Mutations to a minibinder against a bacterial hydrolase

The target, a bacterial hydrolase: MNAPRLEESAAGLLVVDVQERFAPVIFEWANLLARVDRLIRFFRLLRAPIGVTEQYPKGLGATVTEIREALGGDAAWTLAKTRFSSAGTPALLQPFRDSGRRQWVLCGIEAHVCVQQTALDLLAEGFEVFLPADAVSSRRAADRNAALDRLARAGAIVSTSESLIFEILRDATHPLFKSASALVKS

The starting binder, 63 residues long: LSERYREAKAIAEEFRRRVREEFPDYNPDEPPLTPEAFDAAYLAFLDEYFKEAAEDIRREEER

Predicted structure:
């Protein structure tokens, strides 16, 4: 079976649970933030939908300031949840279906919990799922790596943030090429 | 060297204090039968989770 390519007109971004309490304990947190920031700014340039989730913010805090600033108020929806999956019920699936987008780039934490369960639920519902390995993480590298391996076997496309950005562009003549190149140089 | 451990512990303690201020009836020993009991149980779980995470950082730094 041929793997799908990420398409500008079909793509959305989901930012999963990048919250204050996780900051000191997540593997490679600073790198994670930089890559999530890059994806957010790119999807804003595309004017593509960005969903944001927060797991139990009473206990985990809000989405961190760096990510809120990258979003600049452009999130298409924000969801506070206690389920690990952001797509595990018909109600949770509704924003994905309302967007009309069939391809979802998932970034955030934890790769082996909320990201993994969301990815599996989206795949089961017929969505195509793309996972930038440099924009997902967990407390432990081993948990992130196991999640990426499992999700690839389940049919998700494991890539990197830079690779997915250039995949959407297709061609250096794309009107956003200069802006996107500046984002990936950082 | 124990900077990451201190940060993890300090953030966890700050959230514990915020929770107790916002939810004065918080009791981690009660089963989750109501919305308030659910909050107590989940907050207690998170307190232990982040306490363990901070201890894991300390152990890694000692190796």
């Amino acid at each position: 079976m041929n793997a799908p390519r990420l398409e500008e007109s079909a793509a959305g971004l989901l930012v999963v649970d990048v919250q204050e309490r996780f900051a000191p304990v997540i593997f490679e947190w600073a790198n994670l933030l930089a890559r999530v920031d890059r994806l957010i700014r790119f999807f804003r340039l595309l004017r593509a939908p960005i969903g944001v989730t927060e797991q139990y913010p009473k206990g985990l805090g809000a989405t961190v300031t760096e990510i809120r600033e990258a979003l600049g108020g452009d999130a298409a929806w924000t969801l506070a949840k206690t389920r690990f999956s952001s797509a595990g019920t018909p109600a949770l699936l509704q924003p994905f279906r309302d967007s009309g987008r069939r391809q979802w780039v998932l970034c955030g934490i934890e790769a082996h919990v909320c990201v993994q369960q969301t990815a599996l639920d989206l795949l089961a519902e017929g969505f195509e799922v793309f996972l930038p390995a440099d924009a997902v993480s967990s407390r432990r590298a081993a948990d992130r790596n196991a999640a990426l391996d499992r999700l690839a076997r389940a049919g998700a496309i494991v890539s990197t943030s830079e690779s997915l950005i250039f995949e959407i562009l297709r061609d250096a003549t794309h009107p956003l090429f200069k802006s996107a190149s500046a984002l990936v140089k950082s | 060297l124990s900077e990451r451990y201190r940060e993890a512990k300090a953030i966890a303690e700050e959230f514990r204090r915020r929770v107790r201020e916002e939810f004065p009836d918080y009791n981690p020993d009660e089963p989750p039968l109501t919305p308030e009991a659910f909050d107590a149980a989940y907050l207690a779980f998170l307190d232990e989770y982040f306490k363990e995470a901070a201890e894991d950082i300390r152990r890694e730094e000692e190796r």

The site on the target includes a stretch from E20 to I26, another from Q55 to G61, and the loop residues T82, F84, E110, R139 and R140. The binder's first helix lies mainly against target E20, R21 and P24, and its second runs from target T82 past Y56 to R139 and R140. All structures and binding outcomes here come from computation, and none has been measured.

Round 1 makes the mutation D39E in the starting binder, where D39 hydrogen bonds to target Y56 and forms a salt bridge with target K58. By the model, the variant is less likely to bind. It has no reliable placement on the target. Since the charge is kept, the extra length of glutamate is the probable fault.

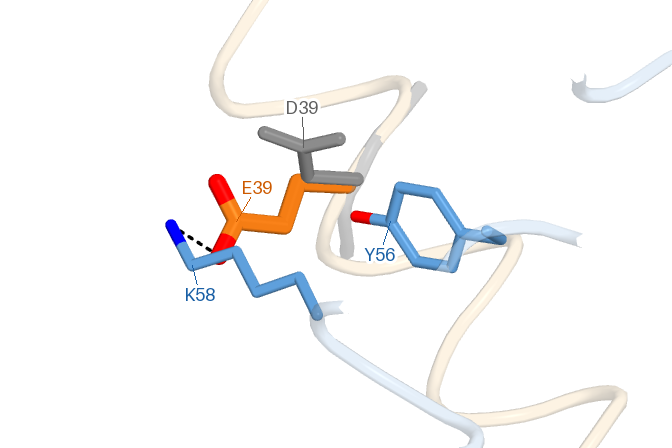
D39E beside target Y56 and K58, with the old side chain gray, the new one orange and the target's residues blue. Throughout, dashed lines are the polar contacts of just the one model drawn; the description keeps to bonds found in a majority of the models.

Round 2 pairs F50V with I57Q. Binder F50 sits among target R21, F22, V25 and L60, and binder I57 rests on V25. Predicted binding becomes less likely, and no clear bound arrangement emerges. Both mutations remove hydrophobic surface near target V25, though their effects cannot be separated here.

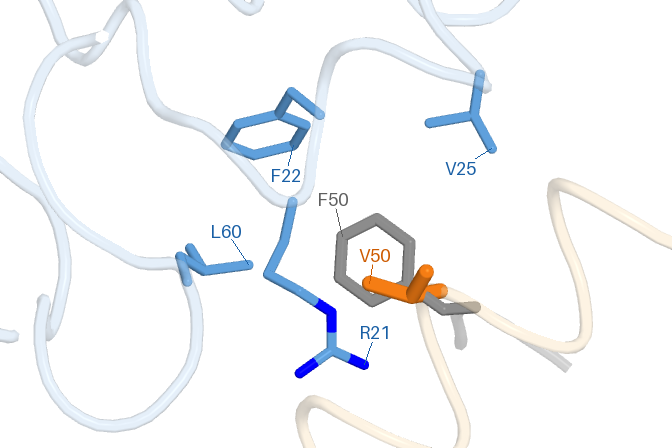
F50V among target R21, F22, V25 and L60.

Round 3 combines R16H and Y42R. Binder R16 only grazes target R21, while Y42 hydrogen bonds to target Q55 and lies against Y56 and T82. The model finds this variant less likely to bind and cannot place it with confidence. Losing the well-connected tyrosine is the likelier cause, but R16H may contribute.

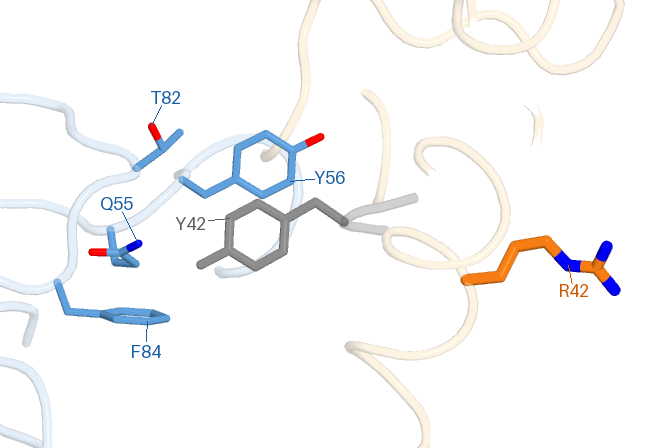
Y42R, overlaid on the earlier pose, with target Q55, Y56, T82 and F84.

In round 4, Y49K replaces a tyrosine that hydrogen bonds to target E110 and leans on target R139. The modelled chance of binding falls, and the pose is uncertain. Lysine could in principle pair with E110, but it gives up the ring and probably brings a positive charge close to R139.

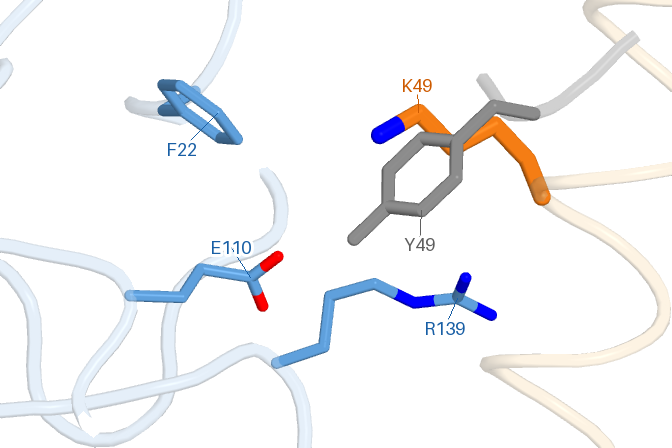
Y49K, overlaid on the earlier pose, with target F22, E110 and R139.

Round 5 tries A12E with A53L. Binder A12 is at the fringe of target R21, and A53 sits against target V25 and R139. The pair is less likely to bind, by the model, and yields no dependable contacts. Leucine may crowd a space suited to alanine, although the new glutamate cannot be ruled out.

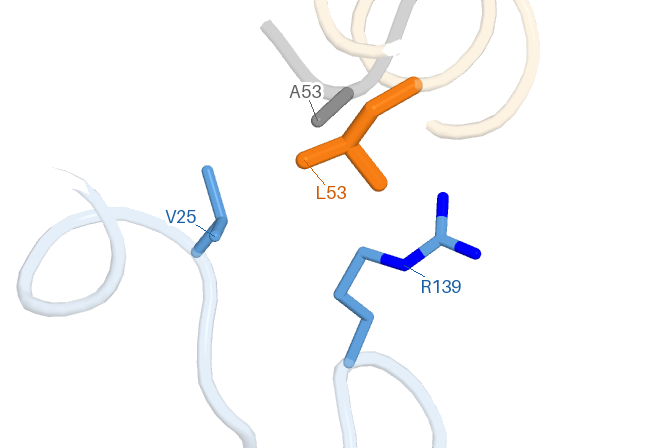
A53L beside target V25 and R139.

Round 6 tests D39S, at the aspartate that links target Y56 and K58. The model rates binding less likely and settles on no pose. Serine can hydrogen bond, but it is shorter and uncharged, so position 39 seems to depend on both reach and charge.

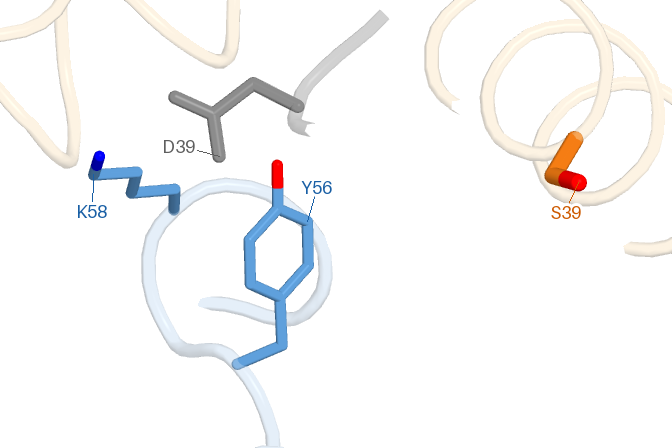
D39S, overlaid on the earlier pose, with target Y56 and K58.

Round 7 brings R4A and A12V. Binder R4 hydrogen bonds to the backbone of target P24, and A12 brushes target R21. The predicted likelihood of binding is about the same, so neither is kept. Neither new residue holds a steady contact, and binder I11 loses its contact with P24, suggesting that these first-helix contacts contribute little.

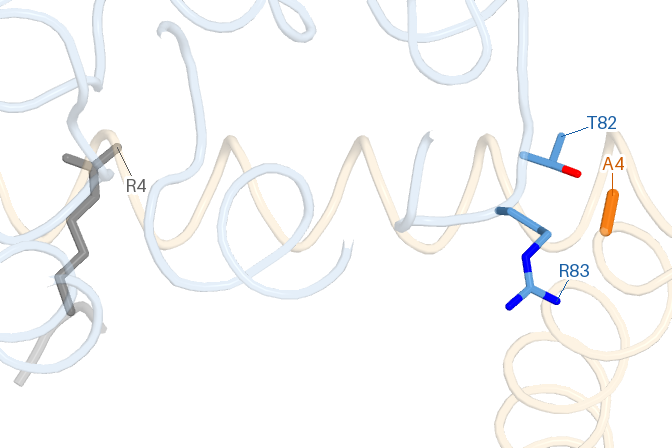
R4A, with the old binder overlaid on the new pose and target T82 and R83 drawn.

Round 8 makes F50M alone, replacing the ring held among target R21, F22, V25 and L60. This variant is less likely to bind, by the model, and its position is unresolved. Methionine is still hydrophobic, so the patch appears to favor the broad, rigid shape of phenylalanine.

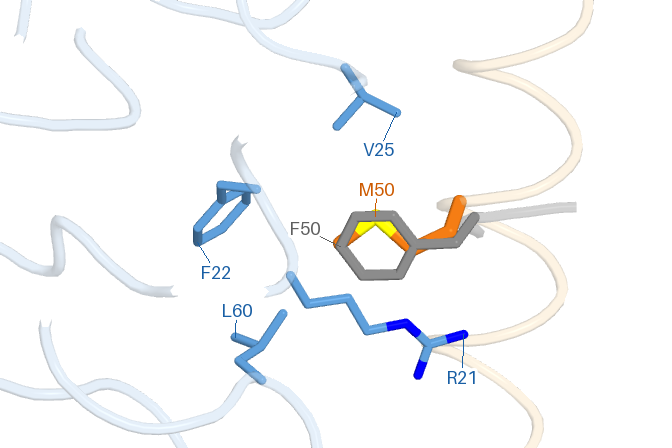
F50M among target R21, F22, V25 and L60.

In round 9, E7W replaces a glutamate resting on target P24. The model sees little change in the chance of binding, and the mutation is set aside. The tryptophan finds no lasting contact, so its large surface probably goes unused.

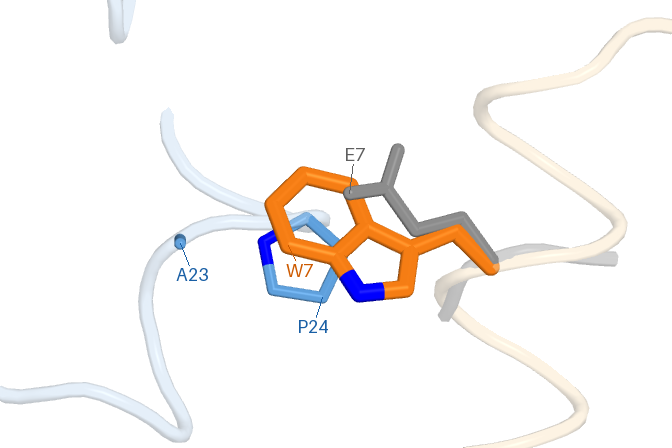
E7W near target A23 and P24.

Round 10 joins Y49E and F50V. Binder Y49 contacts target E110 and R139, and F50 covers the patch around target V25 and L60. Binding is predicted to be less likely, with no trustworthy pose. That fits the earlier losses at each ring, and the new glutamate may also repel target E110.

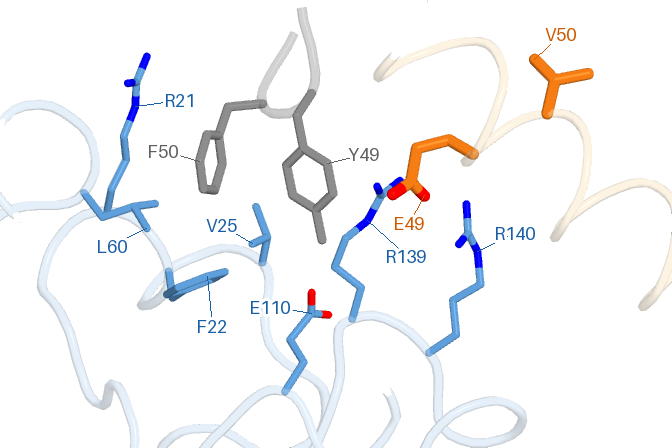
Y49E and F50V, overlaid on the earlier pose, with target R21, F22, V25, L60, E110, R139 and R140.

Round 11 makes I57K, where isoleucine lies against target V25. By the model, the variant is about as likely to bind, and the starting sequence remains the working design. The lysine hydrogen bonds to the backbone of target P24, while binder I11 loses touch with that proline. Position 57 apparently tolerates a polar residue, which points toward F50V as the trouble in round 2.

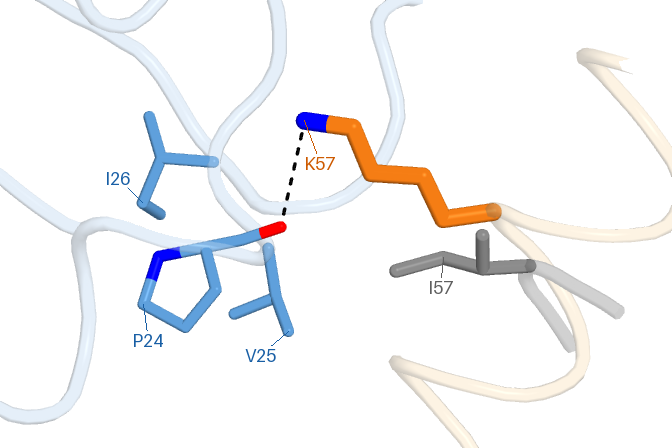
I57K beside target P24, V25 and I26.

Round 12 combines E7Q and R18K. Binder E7 rests on target P24, and R18 forms a salt bridge with target E20. The model makes this variant far more likely to bind, and it becomes the working design. Binder Q7 still rests on P24, K18 gives up the salt bridge and only skims target K58, and binder I57 loses contact with target V25. These contacts do not explain the gain, and neither mutation can be credited alone.

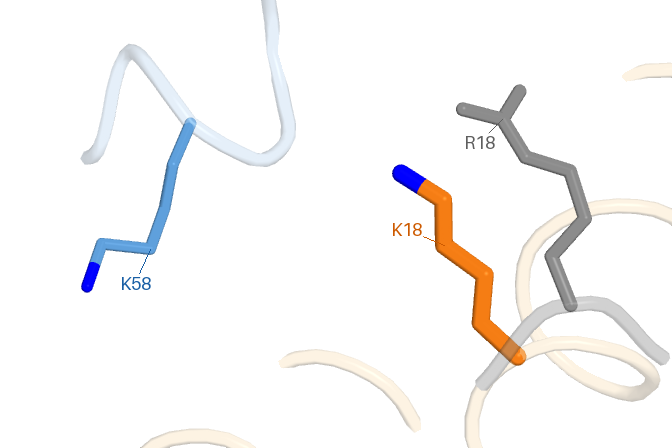
R18K near target K58, with the old binder overlaid on the new pose.

Round 13 puts Y42L into the new working design, where Y42 hydrogen bonds to target Q55 and lies against Y56. Predicted binding is far less likely, and the variant cannot be placed reliably. Leucine, like arginine before it, lacks the aromatic ring tipped with a hydroxyl that seems to suit this spot.

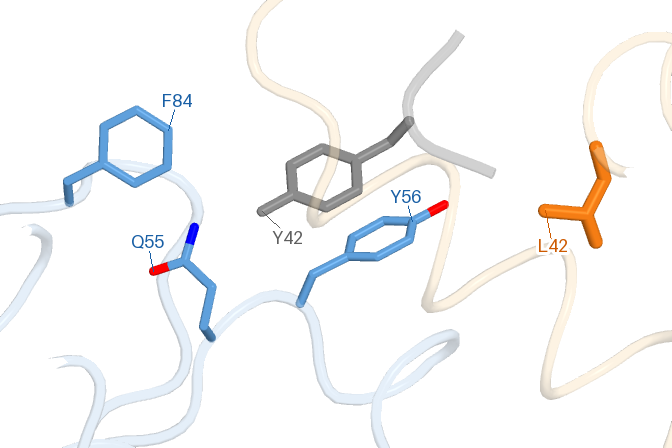
Y42L, overlaid on the earlier pose, with target Q55, Y56 and F84.

Round 14 tries D39N. In the working design, D39 hydrogen bonds to target Y56 through both backbone and side chain, and pairs with target K58. The variant is far less likely to bind, by the model, and has no convincing pose. Asparagine keeps roughly the shape but drops the charge. Together with D39E and D39S, this suggests a need for a negative charge at aspartate's length.

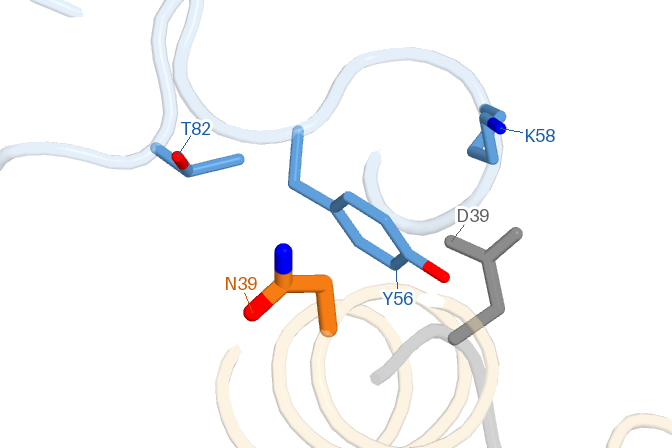
D39N, overlaid on the earlier pose, with target Y56, K58 and T82.

Round 15 makes D56F, replacing a binder aspartate that forms salt bridges with target R139 and R140. The model finds binding more likely, and the mutation joins the working design. Binder F56 lies against R140, Y49 gains a hydrogen bond to R139, and I57 regains target V25, while A53 loses contact with R139. An aromatic ring can stack on arginine's flat guanidinium group, and such packing, along with the neighboring adjustments, may outweigh the lost salt bridges.

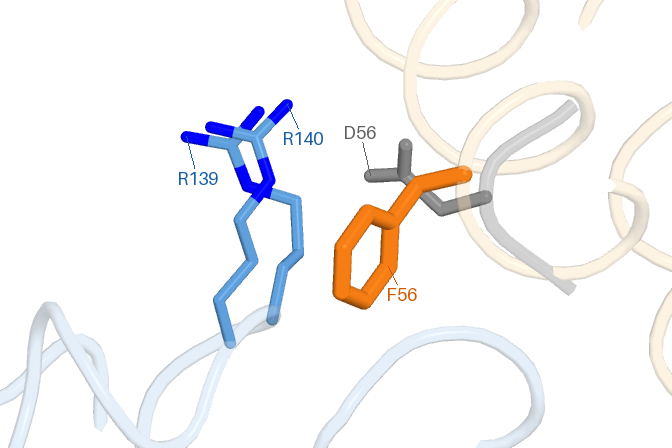
D56F beside target R139 and R140.

The best design carries E7Q, R18K and D56F. It has a confidently predicted interface and is, by the model, far more likely to bind than the start.

Its sequence: LSERYRQAKAIAEEFRRKVREEFPDYNPDEPPLTPEAFDAAYLAFLDEYFKEAAEFIRREEER

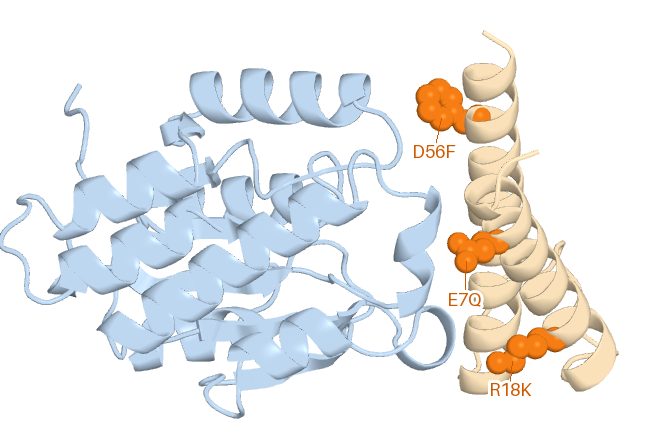
The whole final complex, with the target pale blue, the binder pale orange and the side chains of E7Q, R18K and D56F as orange spheres.

The predictions favor an interface carried by the binder's second helix. They prefer aspartate at 39 for target Y56 and K58, tyrosine at 42 for target Q55 and Y56, tyrosine at 49 for target F22, E110 and R139, and phenylalanine at 50 for target R21, V25 and L60. At binder position 56, phenylalanine against target R140 does better than aspartate, in a design where binder E52 supplies salt bridges to R139 and R140. Binder F38, L43 and L46 add hydrophobic packing but are untested, and alanine is the cautious choice at 53.

Binder positions 4, 7, 12 and 57 appear more forgiving, though Q7 and K18 are best kept as a pair because their gain is unexplained. The predictions weigh against changing the length or charge of binder D39, and against trading the rings at 42, 49 and 50 for the aliphatic or charged side chains tried there, even when the swap looks conservative.